Substitutions in a minibinder against a Rhizobium radiobacter protein

The target was a nucleotide-diphospho-sugar transferase domain-containing protein from Rhizobium radiobacter.

Target sequence: MLWLDTDAVVHDLSVPVTRFFVGEEVFIYASDNPYWRSPFNAGVFICKGILALELMLEWAALYRPDQWEKHGEQWRCRDARWAGPAYEQGSFVINILPKYSQSVLFKQLPWQVLQSPFPLDNSFTLHFAERFKANIGVYCAAFPQTRLAREE

Starting binder sequence: GTPILPDGRIIYAEDLAVFLRNVRNFEDLKRFLKRRAKRLKERGVSPEEIRSRLFDLATWYLEVFYGPDAEKVAREIFKEVFKDDPQYIP

Modelled complex:
């Protein structure tokens, strides 16, 4: 399974997702770029098998509804820390990743492979996070074939 | 259309489209800067506008790698790339 946020796309359509599984890996992820300092970005990850399903259920169980408030039509987190413990990315980094970061079941790829906002030599997916969301329209016009990740 | 970045930089969609198709690494960036400056000059764009457009795009790209040091790195790249065209050096 390949997970993509709405601001992420598959850039290199020639690469089958199965190529990332060369051993016992069941969960494949990447860090953010070095200056955002997260060992995990939730925008893109790749997983398989029953162990990955159990992991996803453990991660989902960390959801804290008491940490979220409705402000008009928007939900906001009471803990405003960037990627903090109430956000899906922060909860994973704090509660899940330490259990498994040394496991052969987990594989961290270079950020350039999954999380870059610009195409690089080794990019499989792009993630147009934050200020780079402005790239999406220009990218889609320049690479119309990579829009296959969008559902009709 | 021409996107405006949250920090007030202006990235022209035309420049960004050419960038996204051609640039994968820093050697590509250097070639892009030379070729794009020449193309914009042929189209009658002023040296000041060429300098500004390419510097803003290059710094935005370089922030992914260098964060707050991106402008310093971009200045060094521009000095190298445009040593014979100082009108394009910020």
């Amino acid at each position: 399974m390949l997970w993509l946020d709405t601001d992420a796309v598959v850039h290199d359509l020639s690469v089958p997702v199965t190529r990332f599984f060369v051993g016992e890996e069941v969960f494949i992820y990447a860090s953010d770029n070095p200056y955002w300092r997260s060992p995990f970005n939730a925008g893109v990850f790749i997983c398989k098998g029953i162990l990955a399903l159990e992991l996803m259920l453990e991660w989902a169980a960390l959801y804290r509804p008491d940490q979220w408030e409705k402000h008009g039509e928007q939900w906001r987190c009471r803990d405003a820390r960037w990627a903090g413990p109430a956000y899906e990315q922060g909860s994973f980094v704090i509660n899940i990743l330490p259990k498994y970061s040394q496991s052969v079941l987990f594989k961290q790829l270079p950020w350039q492979v999954l999380q870059s906002p610009f195409p690089l030599d080794n990019s499989f997916t792009l993630h147009f996070a934050e200020r780079f969301k402005a790239n999406i329209g220009v990218y889609c016009a320049a690479f119309p074939q990579t829009r296959l990740a969008r559902e009709e | 259309g021409t996107p405006i970045l949250p920090d007030g930089r202006i990235i022209y969609a035309e420049d960004l489209a050419v960038f996204l198709r051609n640039v994968r690494n820093f050697e590509d960036l250097k070639r892009f800067l030379k070729r794009r400056a020449k193309r914009l000059k042929e189209r009658g764009v002023s040296p000041e506008e060429i300098r500004s457009r390419l510097f803003d795009l290059a710094t935005w790209y370089l922030e992914v790698f260098y964060g707050p040091d991106a402008e310093k790195v971009a200045r060094e790249i521009f000095k190298e790339v445009f040593k014979d065209d100082p009108q394009y050096i910020p």

All structures were generated by a model, and effects on binding were predicted from them rather than measured.

The first design introduced L20A, R21P and V64A into the starting binder, which served as the reference, and predicted affinity was much lower. In the reference, binder L20 lay against target F118, V138 and Y139, R21 against target A142 and F143, and V64 against target W111, P117, F118 and F132. The new design could not be placed reliably on the target. Alanine offers less nonpolar surface, and proline could have disrupted the first helix, but the effects could not be separated.

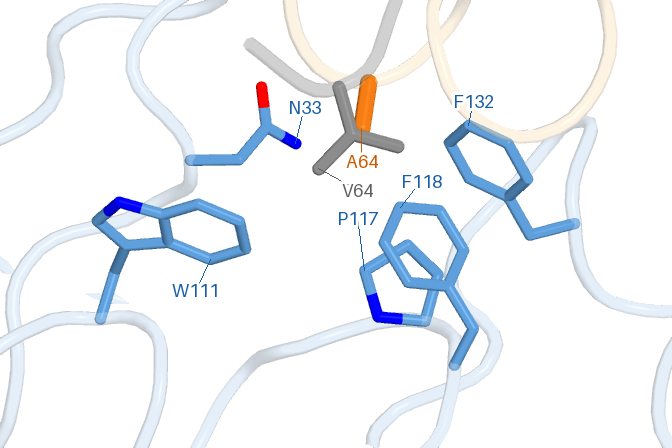
Binder V64A near target W111, P117, F118 and F132, with the old side chain in gray, the new one in orange and target residues in blue. Each close-up shows one of several predicted models, with close polar atoms joined by dashes; the discussion ignores those that don't recur across predictions.

P3S, L20F and R24L together were predicted to be harmful. Binder F20 kept the leucine's partners and also reached target P119, F128, N135 and F143. Binder L24, like the arginine, rested on target P119, L120 and D121 and made a backbone hydrogen bond to D121, and it added target R150. S3 lost a marginal contact with target A134. Touching more of the target did not make a better design, and the reference was kept.

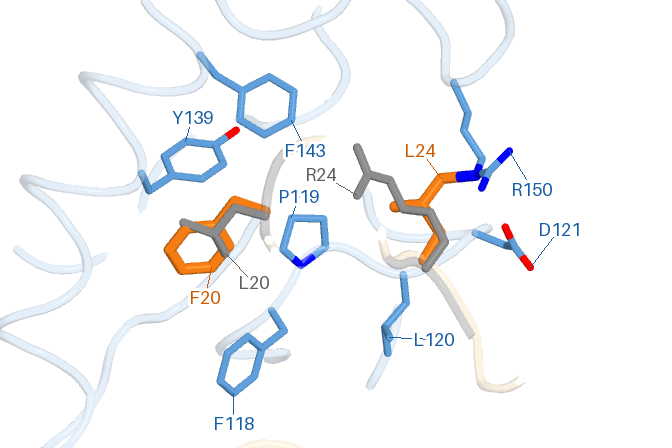
Binder L20F and R24L with target F118, P119, L120, D121, Y139, F143 and R150.

The design with R9Y, R21E and Y66R came out behind in the prediction. Binder Y9 removed a positive charge from beside target R131, and binder D7 now touched that arginine. However, binder E21 kept only target A142 and lost F143, while position 66 had no lasting contact before or after. The reduced packing at the end of the first helix may have outweighed any relief of repulsion.

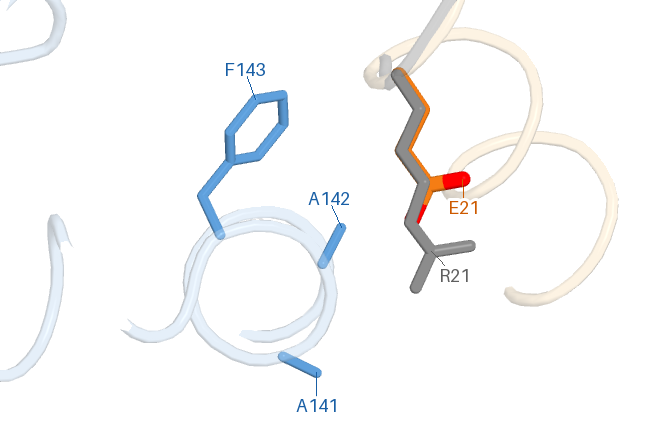
Binder R21E beside target A141, A142 and F143.

P6M, R24Y and F65K were predicted to destabilize the complex severely. No dependable binding arrangement emerged. Binder P6 had only grazed target R131, whereas R24 had lain along the target loop from P119 to D121, and F65 had covered target W111 and L120. Putting a charged lysine against those nonpolar side chains was a plausible cost, although it was not tested alone.

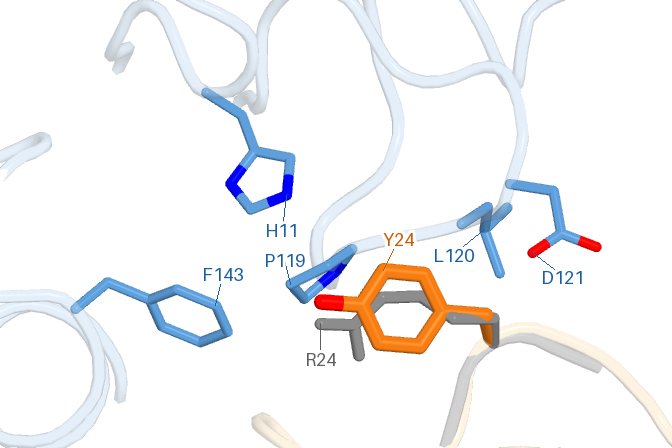
Binder R24Y near target P119, L120, D121 and F143.

With L20Y, R21N and N25V, predicted affinity was far lower. The binder's position was again uncertain, leaving only the old contacts to interpret. Tyrosine brought bulk and a hydroxyl to the mostly nonpolar site of binder L20, asparagine shortened the side chain that had reached target F143, and valine could not reproduce the side-chain hydrogen bonding available to binder N25 at target D121.

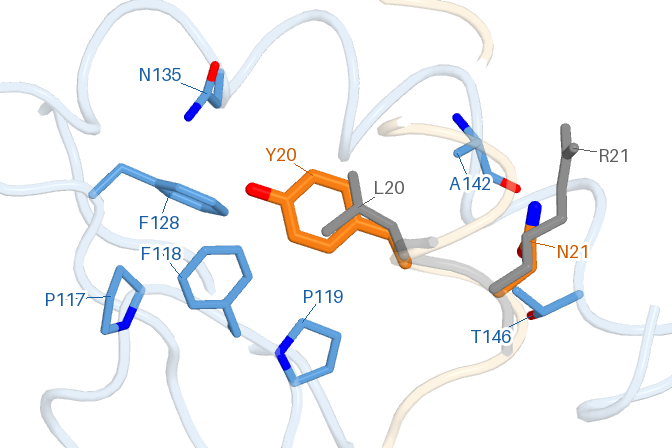
Binder L20Y and R21N with target F118, P119, F128, N135 and A142.

The single substitution L16F was predicted to be harmful. Binder L16 had sat against target N135 and V138. Phenylalanine kept both and added target F118, and binder W60 gained a hydrogen bond to N135. Meanwhile, binder L20 lost F118, and binder R21 lost target A142 and F143. The larger ring probably shifted the first helix, gaining its own contact at its neighbors' expense.

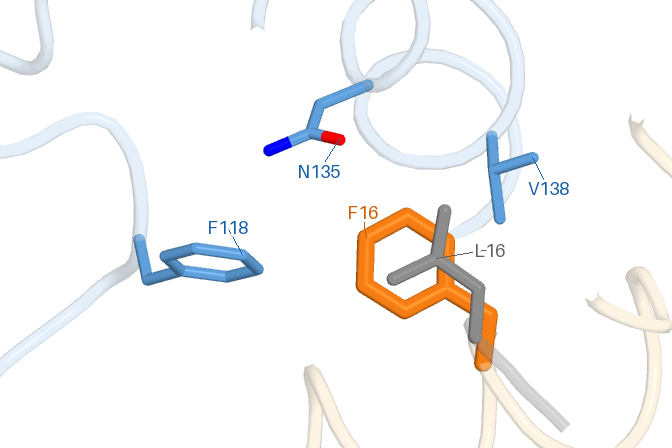
Binder L16F against target F118, N135 and V138.

R24W, also made alone, came out behind the reference in the prediction. The tryptophan preserved the packing on target P119, L120 and D121 and the backbone hydrogen bond, and it extended to target F143 and R150. These contacts did not account for the result, but they showed that a large aromatic side chain could reach farther here without a predicted benefit.

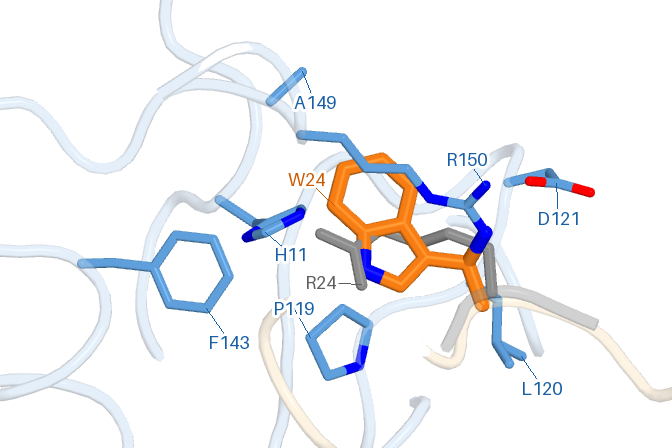
Binder R24W with target P119, L120, D121, F143 and R150.

F19I, Y61M and P68L were predicted to be very harmful, and the model found no convincing complex. Binder F19 and Y61 had both pressed on target F118, with Y61 also touching target L120, while binder P68 had rested on target Y35. All the replacements were nonpolar, so the loss may have reflected shape, particularly the simultaneous removal of both rings around F118.

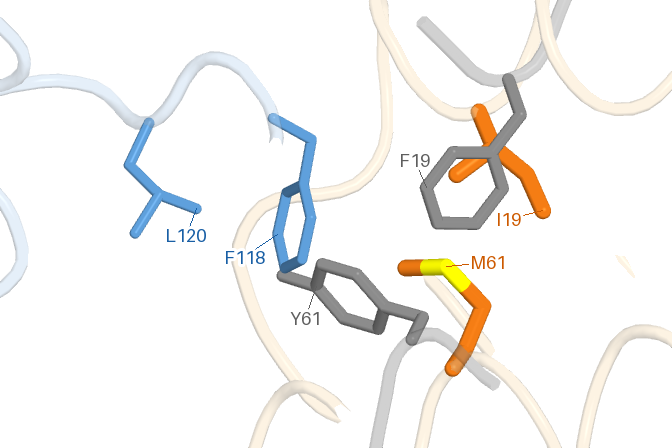
Binder Y61M and F19I near target F118 and L120.

Combining N25D, Y61H and G67A lowered predicted affinity sharply. This design also lacked a well-defined placement. Aspartate put a negative charge where binder N25 had hydrogen-bonded to the negative target D121. Histidine offered a smaller, more polar ring to target F118 and L120, and alanine restricted the backbone at a binder loop glycine that had brushed target Y35. Any of these could have contributed.

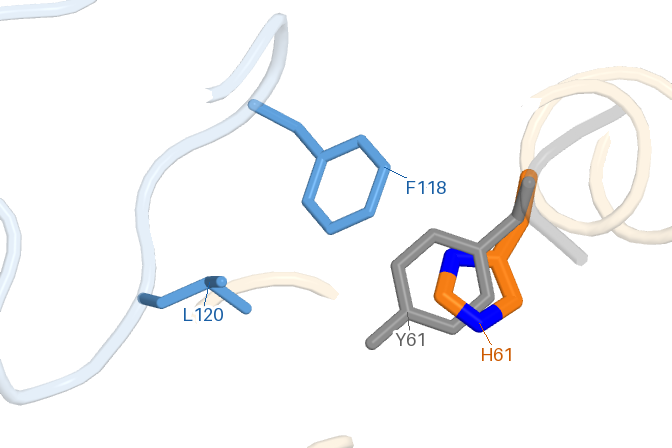
Binder Y61H beside target F118 and L120.

R9E, R21Y and Y61G were predicted to destabilize the complex. Binder E9 made no stable contact, Y21 touched target F143 but lost A142, and G61 left target L120 and hardly reached F118. Binder F65 now met F118, perhaps partly compensating, and binder E63 gained packing on target R131. Because a complex still formed in the model, losing the Y61 ring seemed insufficient by itself to explain the two preceding results.

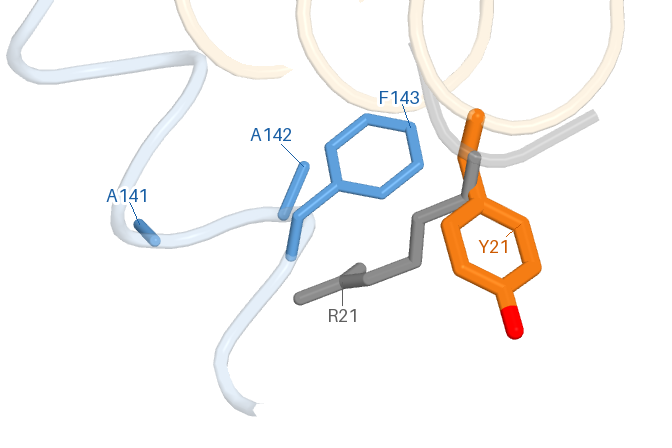
Binder R21Y near target A141, A142 and F143.

Predicted affinity was lower with F65L alone. Binder F65 had spanned target W111 and L120, but leucine retained only W111. Both side chains are hydrophobic, so the likely difference was the reach of the flat phenyl ring. The starting binder remained the reference.

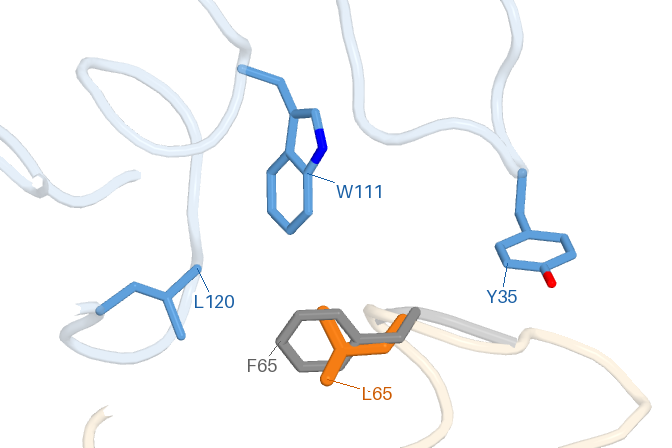
Binder F65L with target Y35, W111 and L120.

I4E, R24T and V64A came out ahead in the prediction, and this design became the reference. Binder T24 retained the packing and backbone hydrogen bond of the arginine and added another hydrogen bond to target D121, as suits a short side chain with a hydroxyl. Binder A64 kept target W111 and P117 but gave up F118 and F132, and position 4 remained off the interface. Elsewhere, binder W60 gained target A134, and binder R21 lost target F143.

The new hydrogen bond was an attractive explanation, though it was not isolated. V64A had also appeared in the first design, where the partner substitutions L20A and R21P now looked the more likely culprits.

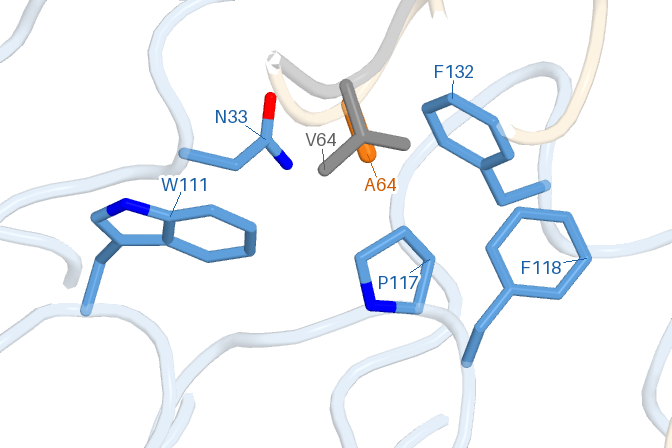
Binder V64A with target N33, W111, P117, F118 and F132.

F19Y, R21K and E63D were predicted to destabilize the complex greatly relative to this new reference. Binder Y19 still touched target F118, K21 still touched target A142, and D63 kept the salt bridge to target R131. Around them, binder D7 lost its salt bridge to R131, and binder A64 lost target W111. Binder W60 traded target A134 for R131 and a hydrogen bond to N135, and binder P68 gained target Y35. These mixed shifts did not readily explain so large a predicted loss from conservative substitutions.

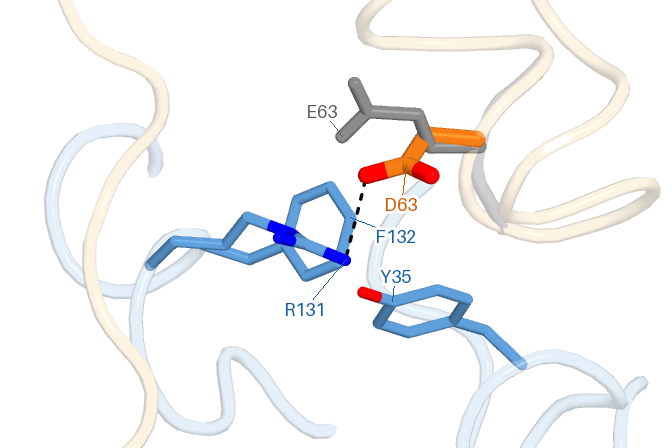
Binder E63D near target Y35, R131 and F132.

The combination of R21Y, T24V and E63D was predicted to be harmful. Binder Y21 exchanged target A142 for F143. Valine resembles threonine in shape but lacks the hydroxyl, and binder V24 kept the packing and backbone bond while losing the extra hydrogen bond to target D121. Binder D28 moved away from the like-charged D121. D63 again held target R131, and again binder A64 lost target W111 while W60 moved from target A134 to R131, suggesting that the shorter acid altered how the third helix sat.

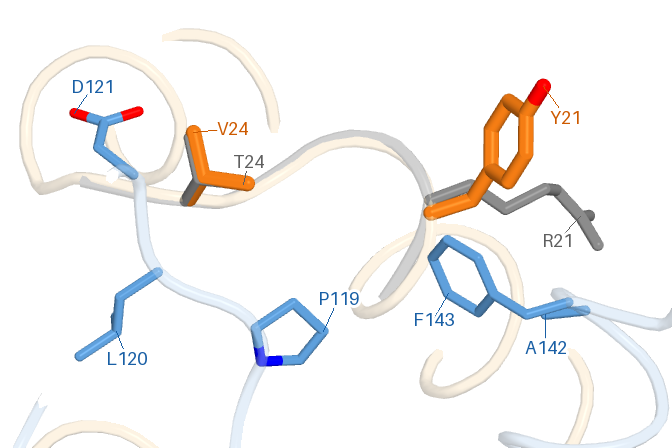
Binder T24V and R21Y with target P119, L120, D121, A142 and F143.

W60H on its own was predicted to be helpful, and it was carried forward into the reference. Binder H60 kept the tryptophan's packing on target F118, F132 and N135, gave up A134, and formed a hydrogen bond to N135. Binder R21 regained target F143 and P68 gained target Y35, although A64 lost target W111. The compact, polar ring probably suited a site where aromatic side chains bordered an amide.

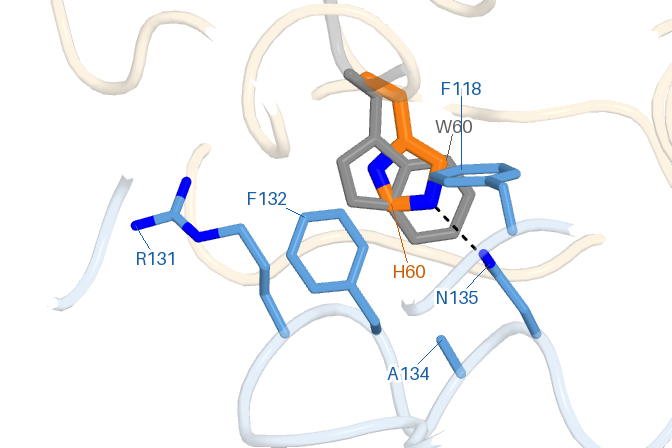
Binder W60H among target F118, R131, F132, A134 and N135.

With R9L, A17K and D84E, predicted affinity was higher, and all three were kept. Binder A17 had only skimmed target V138 and A142, whereas lysine lay against A141 and A142, presumably through its long hydrocarbon stem. Binder L9 removed the positive charge near target R131, and position 84 stayed away from the target. Binder A64 gained target F118, while R21 lost target F143. Earlier designs lacking R9 had fared worse, so charge relief could not be credited with certainty.

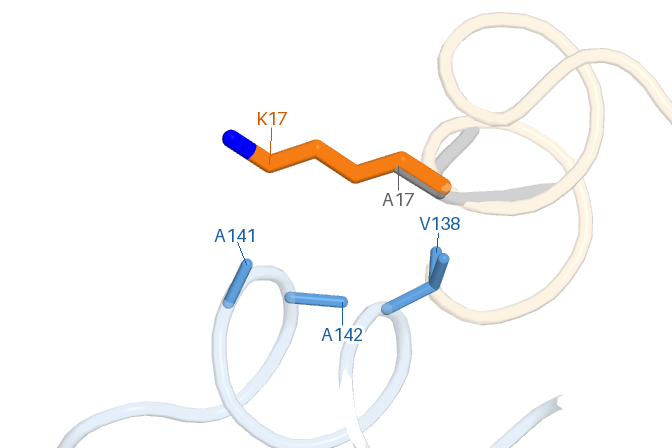
Binder A17K beside target V138, A141 and A142.

This last design was the best overall and came out far ahead of the start in the prediction, with a confidently modelled interface. It carried I4E, R9L, A17K, R24T, W60H, V64A and D84E.

Final binder sequence: GTPELPDGLIIYAEDLKVFLRNVTNFEDLKRFLKRRAKRLKERGVSPEEIRSRLFDLATHYLEAFYGPDAEKVAREIFKEVFKEDPQYIP

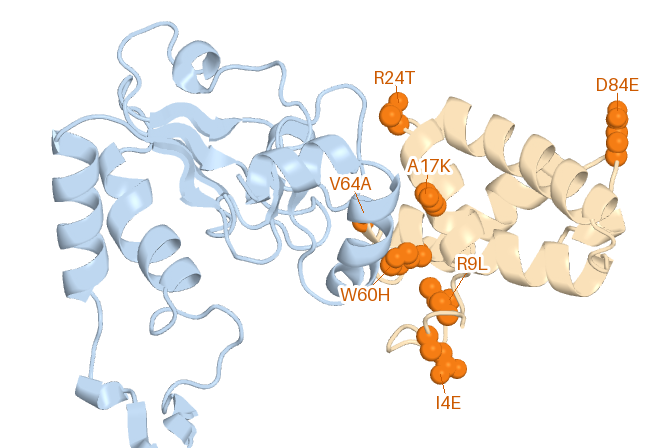
The whole final complex, with the target in pale blue, the binder in pale orange and side chains differing from the start as orange spheres.

Overall, the predictions favored close packing around target F118, supplied by binder F19, L20, H60, Y61 and A64. They favored leucine at binder position 16 against target N135 and V138, phenylalanine at 65 to span target W111 and L120, and histidine at 60 to hydrogen-bond to N135. At the edges, the preferred design offered T24 and N25 as hydrogen-bond partners for target D121, acidic D7 and E63 for target R131, and the long side chains of K17 and R21 for the helix around target A142.

The predictions argued against phenylalanine at binder position 16, tryptophan at 24 and leucine at 65, each tested alone. Designs that replaced F19, L20, R21, N25 or Y61, or shortened E63, also fell behind, though always with other substitutions present. Across these designs, the predictions favored side chains of fitting size and hydrogen-bonding ability over those that simply touched more of the target.